Designing an antibody Fv against a helix-turn-helix regulator

Our target is a helix-turn-helix transcriptional regulator from Bacillota, or possibly one domain of it.

The target sequence: MIRYKFEILKELKKRGYSAYALRTKKVFGERTLTDLRHGKPVLSDKNLSILCRLLDMQPGDLLEYVPDPETDQTAERLNSD

The starting Fv, numbered sequentially along each chain: VH: EVKLVESEGGLVQPGSSMKFSCTASGFTISDYAMAWVRQVPGKGLEWVANIYPIPGSTDYLDSLKSRFIISRDNAKNILYLQMSSLKSEDTATYYCAREYNPFSLDYWGQGTTLTVSS VL: DIVMTQSQKFMSTSVGDRVSVTCKASQNVESGVAWYQQKPGQSPKALIYSASNRLSGVPDRFTGSGSGTDFTLTINNVQSEDLAYFCQQGLTRHDTFGGGTKLEIK

Predicted structure:
């Protein structure tokens, strides 16, 4: 799965972008703010570009891929002798 | 390179209408909040209007919202300011500007002067 | 609307000096303040966002500070041109600017 490396809204707040400010300046819509609050990746080109710009980071600094260990473990166990 | 270029200004009579355009290059205008700001002699800078990436979303200085309309043509990458019922107090240099992040306008056009006089 | 007050309209200074330009908001604006420089005959140039963060390419002789209602732009090593400096709050939907502070170089 794709996940954030850190709490996005917490880091934005350290840079002066409170959730209130992000809403009042219409930086993100309510759905996107809710997704960010719950740690759900917002992967649209537009929203990811905004995140990168505000955090002064590249996409790879925000996101990581984590393989599903339960699925991978189960498959490897079934295939091993 | 990011560049913003306003259309030519003019001298008009009170009660007239005028439309400024702002041609953007080096970025996609629909990805950013865009603003019009005017510089009124003796009063300094005054924010006029914003248009946001969220469709249909705009904000105006309250005193101008009945007479001024901000809009954009995303296909042409052009921002507009339609001004009607112009008054002498609307005399100013008008700037289009890009909002890079909330609270700051990082790129400004060269400015275009509107003079409203009888 | 939030009023941004720059009480010093003019400041006399000399090249190489350190000066502080102040800005006061009529109510709490958190850190939602930007600072701009304007040279004669030119459009404004953004220097500082979110009270204390320099925009890319802005020299480190410009330093922003403050939060809430009181904000300061500190300029080290003042240059030889007459320049104006404006604060702006952007926390609310209706942006507002200070009246500006012009440096007069002696």
């Amino acid at each position: 799965m794709i996940r954030y490396k850190f709490e996005i809204l917490k880091e934005l707040k350290k840079r002066g972008y409170s959730a209130y400010a992000l809403r009042t300046k219409k930086v993100f819509g309510e759905r996107t703010l809710t997704d960010l609050r719950h740690g759900k990746p917002v992967l649209s080109d537009k929203n990811l570009s905004i995140l990168c710009r505000l955090l002064d980071m590249q996409p790879g600094d925000l996101l990581e891929y984590v393989p599903d260990p339960e699925t991978d473990q189960t498959a490897e166990r079934l295939n091993s002798d | 390179e990011v560049k913003l270029v306003e259309s030519e200004g003019g001298l008009v009579q009170p009660g007239s209408s005028m439309k400024f355009s702002c041609t953007a290059s080096g970025f996609t205008i629909s990805d950013y909040a865009m603003a019009w700001v005017r510089q009124v002699p003796g009063k300094g800078l005054e924010w006029v209007a914003n248009i946001y990436p969220i469709p249909g979303s705009t904000d105006y200085l309250d005193s101008l919202k009945s007479r001024f309309i901000i809009s954009r043509d995303n296909a042409k990458n052009i921002l507009y300011l339609q001004m009607s019922s112009l008054k002498s107090e609307d005399t100013a240099t008008y700037y289009c500007a890009r909002e890079y992040n909330p609270f700051s306008l990082d790129y400004w056009g060269q400015g275009t002067t509107l003079t409203v006089s009888s | 609307d939030i009023v941004m007050t720059q009480s010093q309209k003019f400041m006399s200074t000399s090249v190489g000096d350190r000066v502080s330009v102040t800005c006061k908001a009529s109510q709490n604006v958190e850190s939602g303040v930007a600072w701009y420089q304007q040279k004669p005959g030119q459009s404004p140039k953004a220097l500082i966002y979110s009270a204390s963060n320099r925009l890319s390419g802005v020299p480190d002789r410009f330093t922003g500070s403050g939060s809430g209602t009181d904000f300061t732009l500190t300029i080290n090593n003042v240059q030889s041109e007459d320049l104006a400096y404006f604060c702006q709050q952007g926390l609310t939907r209706h942006d507002t600017f200070g009246g500006g502070t012009k440096l007069e170089i002696k």

Every structure and effect we discuss comes from a computer prediction, and none has been measured.

1. We begin with light G32→L, in CDR-L1. This candidate's predicted affinity rises above that of the starting design. Glycine makes no steady contact, whereas leucine just reaches target G16 and A21. Elsewhere, heavy T58 gains a backbone hydrogen bond to target K26, while heavy N101 and P102 stop packing against target Y17 and K25, respectively. A nonpolar side chain plausibly suits the surface beside these small target residues, though the touch is faint and the wider rearrangement may matter too. This candidate becomes the parent, the design we mutate next.

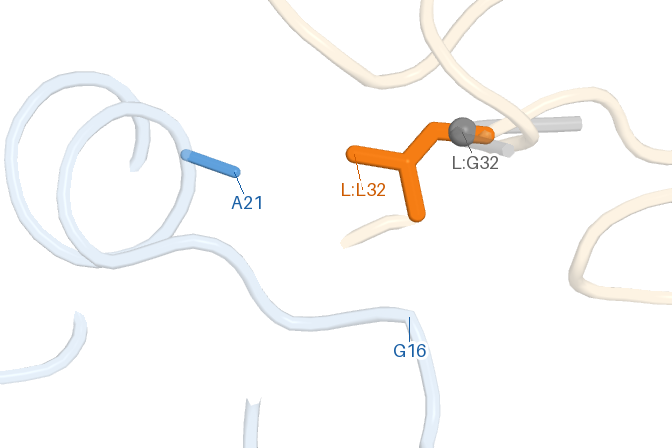
Light G32→L beside target G16 and A21, with the old residue in gray, the new one in orange and the target's residues in blue. The close-ups each come from a single predicted structure, whose polar contacts are dashed; some don't hold up in repeat predictions, and the text doesn't count them.

2. Now we pair heavy P55→E, in CDR-H2, with the reversal light L32→G. Swapped into the parent, the pair impairs predicted binding. The proline grazes target K46, but the glutamate finds no steady partner, despite that nearby positive charge. The glycine gives up the touch on target G16 and A21. Meanwhile, target K46 trades a hydrogen bond with the backbone of heavy P53 for a salt bridge with heavy D31. Losing the leucine is the natural suspect, since adding it helped, but the glutamate may share the blame. We keep the parent.

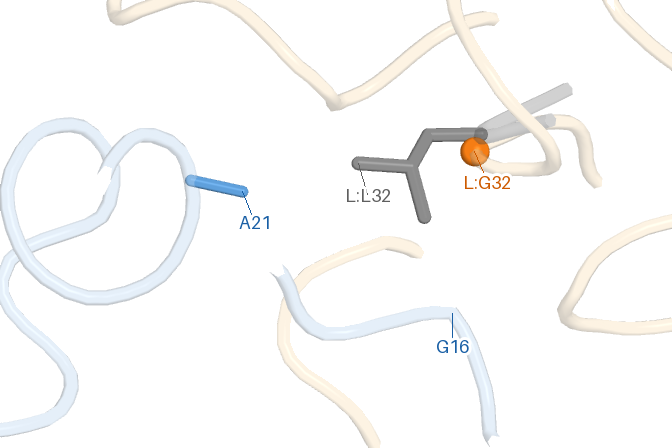
Light L32→G, shown with target G16 and A21.

3. Next comes heavy F103→L, in CDR-H3. The candidate is expected to bind less strongly. In the parent, the phenylalanine lies against target Y17, A21, L22 and K25, where a loop meets a helix. With leucine, the complex cannot be modelled with confidence, so we have no new contacts to read. Leucine is also hydrophobic, which suggests that this spot needs the size or flat face of the ring as well. The phenylalanine stays.

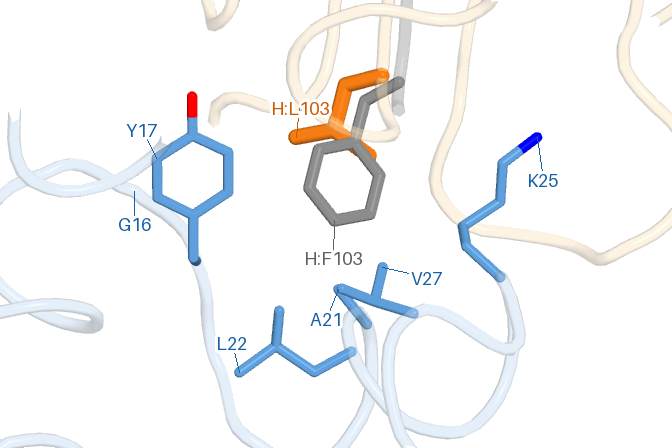
Heavy F103→L among target G16, Y17, A21, L22, K25 and V27.

4. Here heavy F103→L is joined by heavy Y32→I, in CDR-H1. As a result, predicted affinity toward the target falls. The parent's tyrosine rests against target R53, and its phenylalanine against the patch around target Y17 and A21. With both rings replaced, the placement of the Fv is again uncertain. Since F103→L is harmful alone, we learn little about the isoleucine, except that it offers no rescue. Neither mutation is kept.

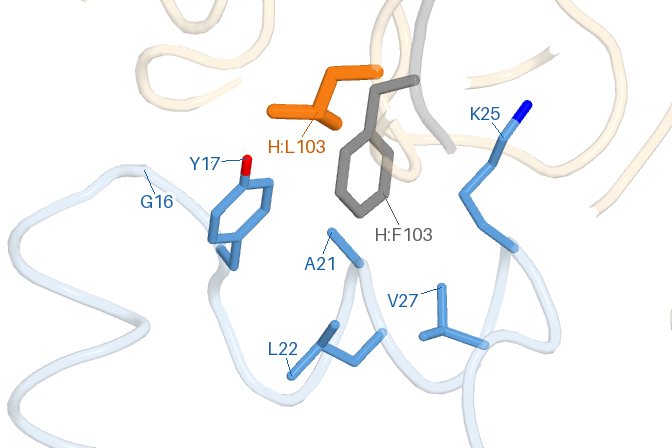
Heavy F103→L, from the paired mutations, with target G16, Y17, A21, L22, K25 and V27.

5. Take the neighboring position in CDR-H3, with heavy P102→G. This candidate is modelled to bind more tightly than the parent. The proline packs against target V27 and L54; the glycine gives that up and makes a backbone hydrogen bond to target Y17. Proline restricts the backbone and has no amide hydrogen, so glycine may free the loop to settle into this bond. Light T92 also gains a backbone hydrogen bond to target K25, and target K46 again switches from heavy P53 to heavy D31. That switch has now accompanied both a loss and a gain, so it is a poor guide. We carry the glycine forward.

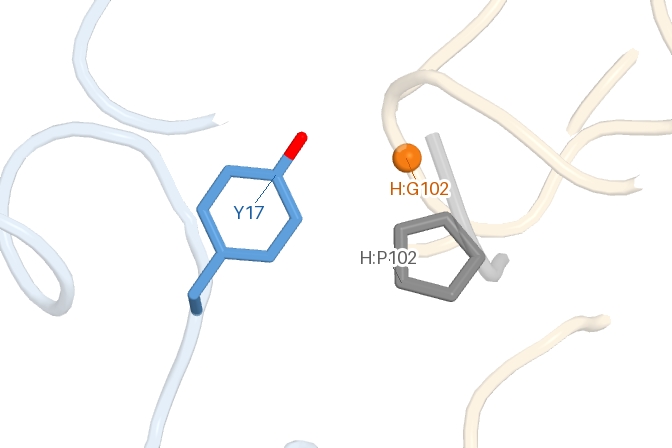
Heavy P102→G next to target Y17, with the old binder laid onto the new pose.

6. We now combine heavy Y100→G, in CDR-H3, with light S31→V, in CDR-L1. The candidate's computed affinity climbs above the parent's. The tyrosine packs against target R53, and the glycine replacing it has no steady contact. On the light chain, valine brushes target G16, which serine does not reliably reach. Perhaps a little more nonpolar surface helps there, or perhaps CDR-H3 sits better without the bulky ring. We cannot separate the two, but this tyrosine is evidently dispensable here. Both mutations enter the parent.

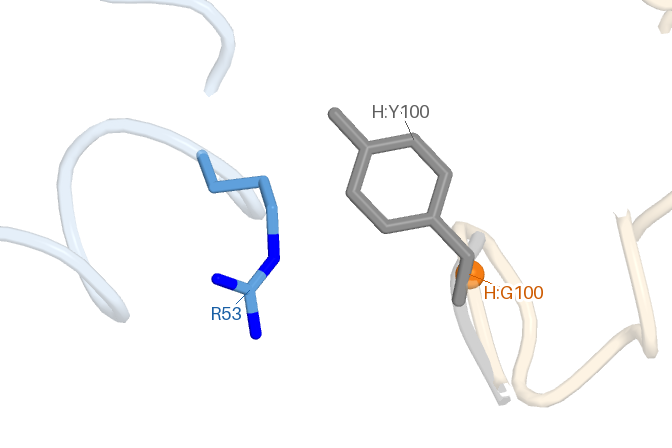
Heavy Y100→G, shown with target R53.

7. What about heavy Y32→V, on its own? Placed in the parent, it leaves predicted binding about the same. Where tyrosine packs against target R53, valine only skims it. Heavy D31 also loses its backbone hydrogen bond to target R53, and heavy I54 comes away from target F28. The contacts do not explain why these losses cost so little, but the ring at this position appears not to be essential. With nothing gained, we retain the tyrosine.

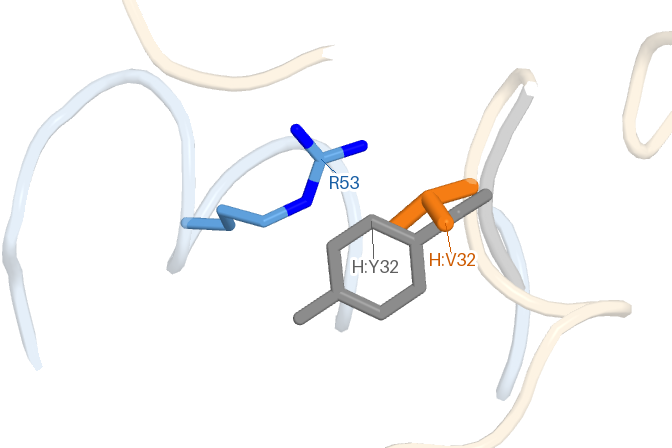
Heavy Y32→V beside target R53.

8. Consider heavy F103→S together with light G90→P, in CDR-L3. This candidate is predicted to bind far less strongly. In the parent, the phenylalanine covers target Y17, A21, K25 and V27, and the glycine lightly touches target K25. The mutated Fv has no reliable placement on the target. A small, polar serine would leave that patch uncovered, which fits the loss we saw with leucine. Proline could also distort CDR-L3, so we cannot assign the whole drop to the serine. We discard both.

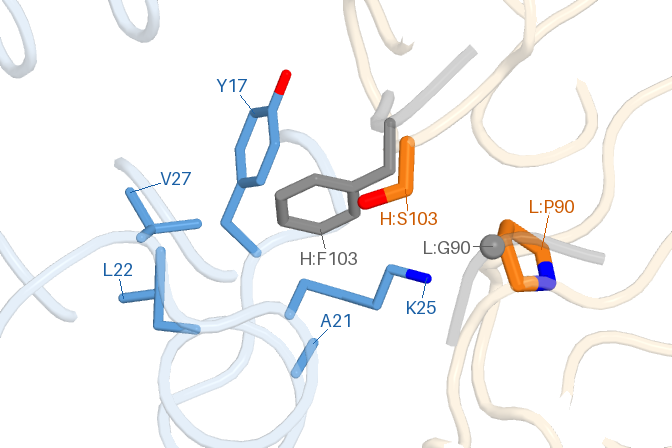
Heavy F103→S and light G90→P, with target Y17, A21, L22, K25 and V27.

9. We return to CDR-L1 for light L32→I. With this mutation, some predicted affinity is lost. Leucine grazes both target G16 and A21, while isoleucine keeps only the touch on G16. The two are isomers, but isoleucine branches closer to the backbone. Given that glycine also fares worse than leucine, we can infer that shape and reach toward target A21 may matter, beyond hydrophobicity alone. Leucine remains in the parent.

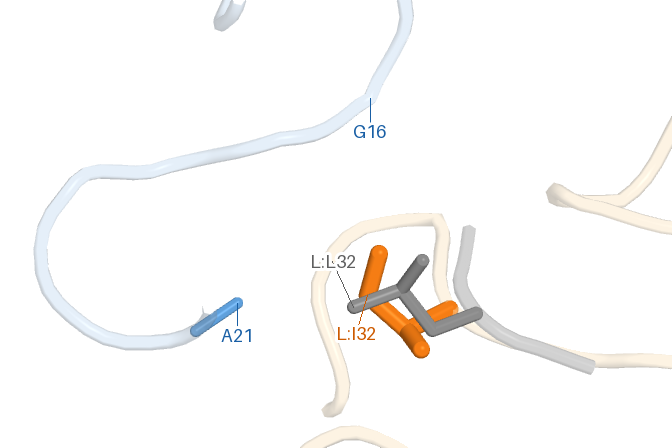
Light L32→I, shown with target G16 and A21.

10. This candidate carries heavy Y32→K, heavy Y52→I, light E30→L and light R93→Q. It is modelled to bind much less tightly than the parent. Before the mutations, heavy Y32 packs against target R53, and heavy Y52, in CDR-H2, against target K25 and K26. Light E30 hydrogen bonds to target S18, and light R93 grazes target T24. Afterward, no trustworthy complex emerges. Lysine might be repelled by the target's arginine, isoleucine lacks a ring for the target's lysines to lie on, and leucine's side chain cannot hydrogen bond. Any of these could contribute, and none is tested alone. The parent stands.

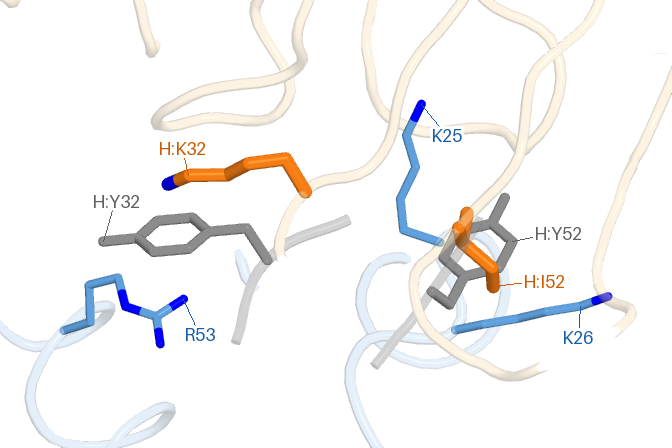
Heavy Y52→I and Y32→K, with target K25, K26 and R53.

11. Now we take heavy Y52→G with light L91→Q, in CDR-L3. The candidate's predicted affinity sinks far below the parent's. Glycine loses the tyrosine's packing against target K25 and K26. Glutamine preserves the contact with target Y20 and the backbone hydrogen bond to target T24, but lets go of target A21. Heavy S57 now packs against target K26, while the hydrogen bonds from heavy T58 to target K26 and from light E30 to target S18 disappear. Both candidates lacking heavy Y52 suffer badly, which suggests that its ring matters, although each has other mutations. Here, a polar glutamine may also be a poor match for target A21. We keep neither mutation.

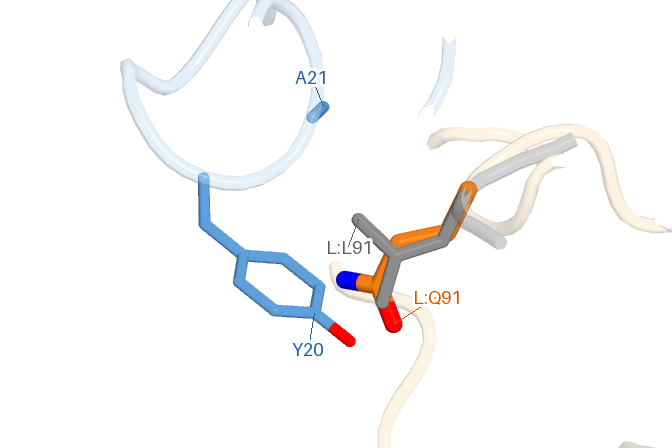
Light L91→Q beside target Y20 and A21.

12. Back in CDR-H3, we make heavy N101→H. This has essentially no effect on computed binding. The asparagine sits at the edge of contact with target Y17 and R53, and the histidine forms a hydrogen bond to the backbone of target R53. Why no gain? A polar group must give up bonds to water to make such a contact, so the exchange may be roughly even. We stay with asparagine.

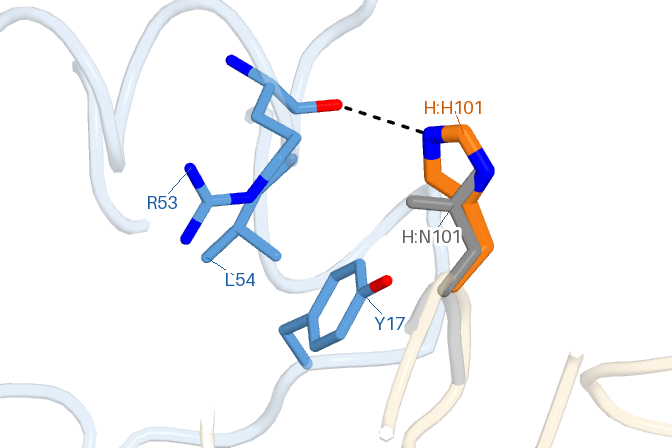
Heavy N101→H, with target Y17, R53 and L54.

13. Next we introduce heavy D31→G, heavy A33→N, heavy P53→L and light R93→P together. The candidate is expected to bind more strongly. In CDR-H1, glycine keeps the aspartate's backbone hydrogen bond to target R53, and asparagine reaches the backbone of target K25, where alanine has no steady contact. In CDR-H2, the proline only grazes target K46, but leucine packs against target V27, K46 and I50 and makes a backbone hydrogen bond to K46. In CDR-L3, proline sits more firmly on target T24 than arginine does, and removes a positive charge near the target's lysines. Heavy T58 loses its hydrogen bond to target K26. Leucine's hydrophobic packing is an appealing explanation, but the credit belongs to the set, and all four go into the parent.

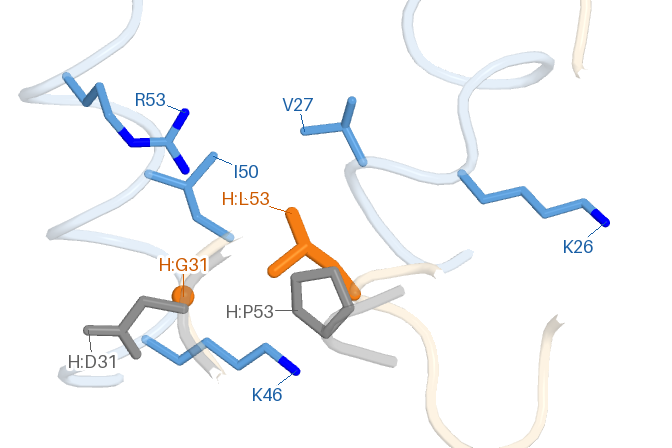
Heavy P53→L and D31→G, with target K26, V27, K46, I50 and R53.

14. We move to CDR-L2 for light L55→F. Predicted affinity is neither gained nor lost to any clear degree. Neither side chain makes steady contact with the target. Heavy F103 does add packing against target L22, without an evident benefit. The position probably lies too far from the interface for a larger side chain to help, and the parent is unchanged.

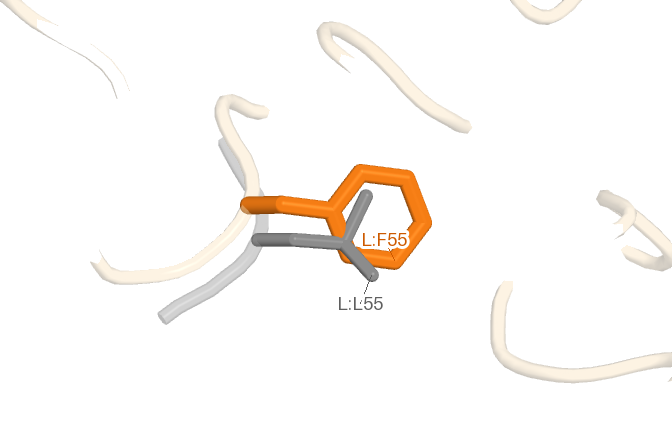
Light L55→F, with no target residue close enough to be drawn.

15. Heavy P55→E appears again, this time with heavy L105→F, in CDR-H3. The candidate is computed to bind about as tightly as the parent. Neither position holds a steady contact, before or after, and heavy S57 loses its hydrogen bond to target K26 at no clear cost. That the glutamate is tolerated here fits our suspicion of light L32→G in candidate 2, though the parent has changed since then. We adopt neither mutation.

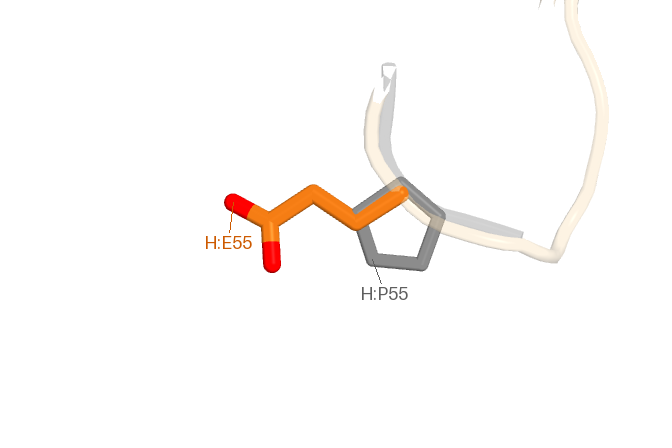
Heavy P55→E, with no target residue near enough to show.

16. In CDR-L3, we make light T92→E. The candidate's predicted affinity stays roughly level with the parent's. Threonine makes a backbone hydrogen bond to target K25; glutamate instead packs against target Y20 and hydrogen bonds to it. This looks like an even trade, and the added negative charge forms no salt bridge with the target's lysines. Threonine stays.

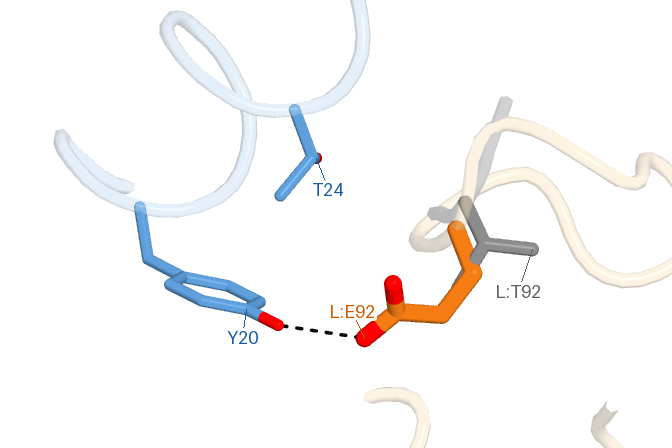
Light T92→E beside target Y20 and T24.

17. We turn to heavy L53→F, in CDR-H2. Introduced into the parent, it weakens predicted binding. Phenylalanine still packs against target V27, K46 and I50, but the backbone hydrogen bond to K46 is gone. The larger, stiffer ring may push the loop out of position, whereas leucine seems to allow both the packing and the bond. We keep leucine.

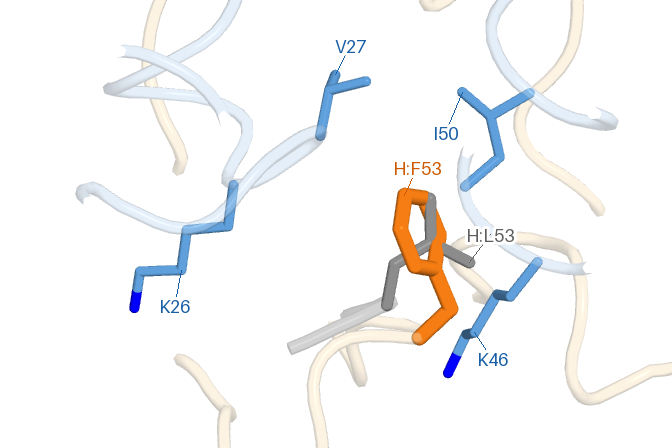
Heavy L53→F, with target K26, V27, K46 and I50.

Our best design overall is candidate 13. It carries heavy D31→G, A33→N, P53→L, Y100→G and P102→G, with light S31→V, G32→L and R93→P. It is predicted to bind far better than the starting Fv, and its interface is modelled with confidence.

Its sequence: VH: EVKLVESEGGLVQPGSSMKFSCTASGFTISGYNMAWVRQVPGKGLEWVANIYLIPGSTDYLDSLKSRFIISRDNAKNILYLQMSSLKSEDTATYYCAREGNGFSLDYWGQGTTLTVSS VL: DIVMTQSQKFMSTSVGDRVSVTCKASQNVEVLVAWYQQKPGQSPKALIYSASNRLSGVPDRFTGSGSGTDFTLTINNVQSEDLAYFCQQGLTPHDTFGGGTKLEIK

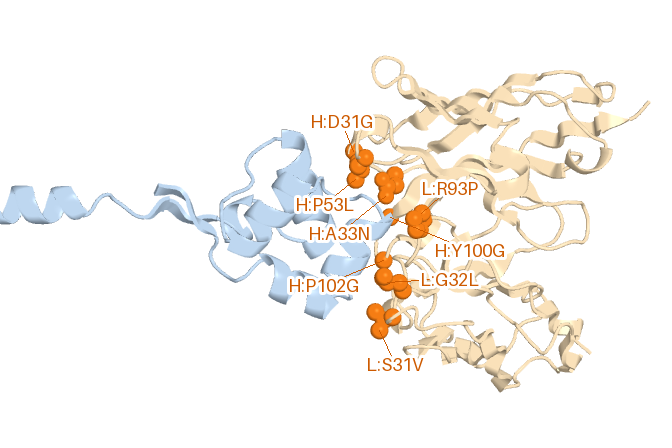
The whole final complex, with the target in pale blue, the binder in pale orange and the side chains that differ from the start as orange spheres.

So what does this target want? The predictions favor an aromatic ring at heavy 103, covering target Y17, A21, K25 and V27, and a flexible glycine at heavy 102, whose backbone bonds to target Y17. They favor leucine at light 32, beside target G16 and A21, and at heavy 53, against target V27, K46 and I50. Heavy Y52, against target K25 and K26, and light L91, against target Y20 and A21, also look worth preserving, though that evidence comes from combined mutations.

Around this packing, the modelled interface meets the target's lysines with acids: heavy E99 and light D95 pair with target K25, and heavy D59 with target K26. We never mutate those acids, so their importance is inferred from the structure. Heavy G31 and N33 and light E30 add hydrogen bonds to target R53, K25 and S18, respectively, while light V31 and P93 rest on target G16 and T24.

The predictions argue against shrinking heavy F103, putting phenylalanine at heavy 53, or replacing light L32 with glycine or isoleucine. They offer little reward for mutating positions out of the target's reach, or for swapping one peripheral contact for another. What they favor is nonpolar side chains of the right shape, on loops that can still make their backbone hydrogen bonds.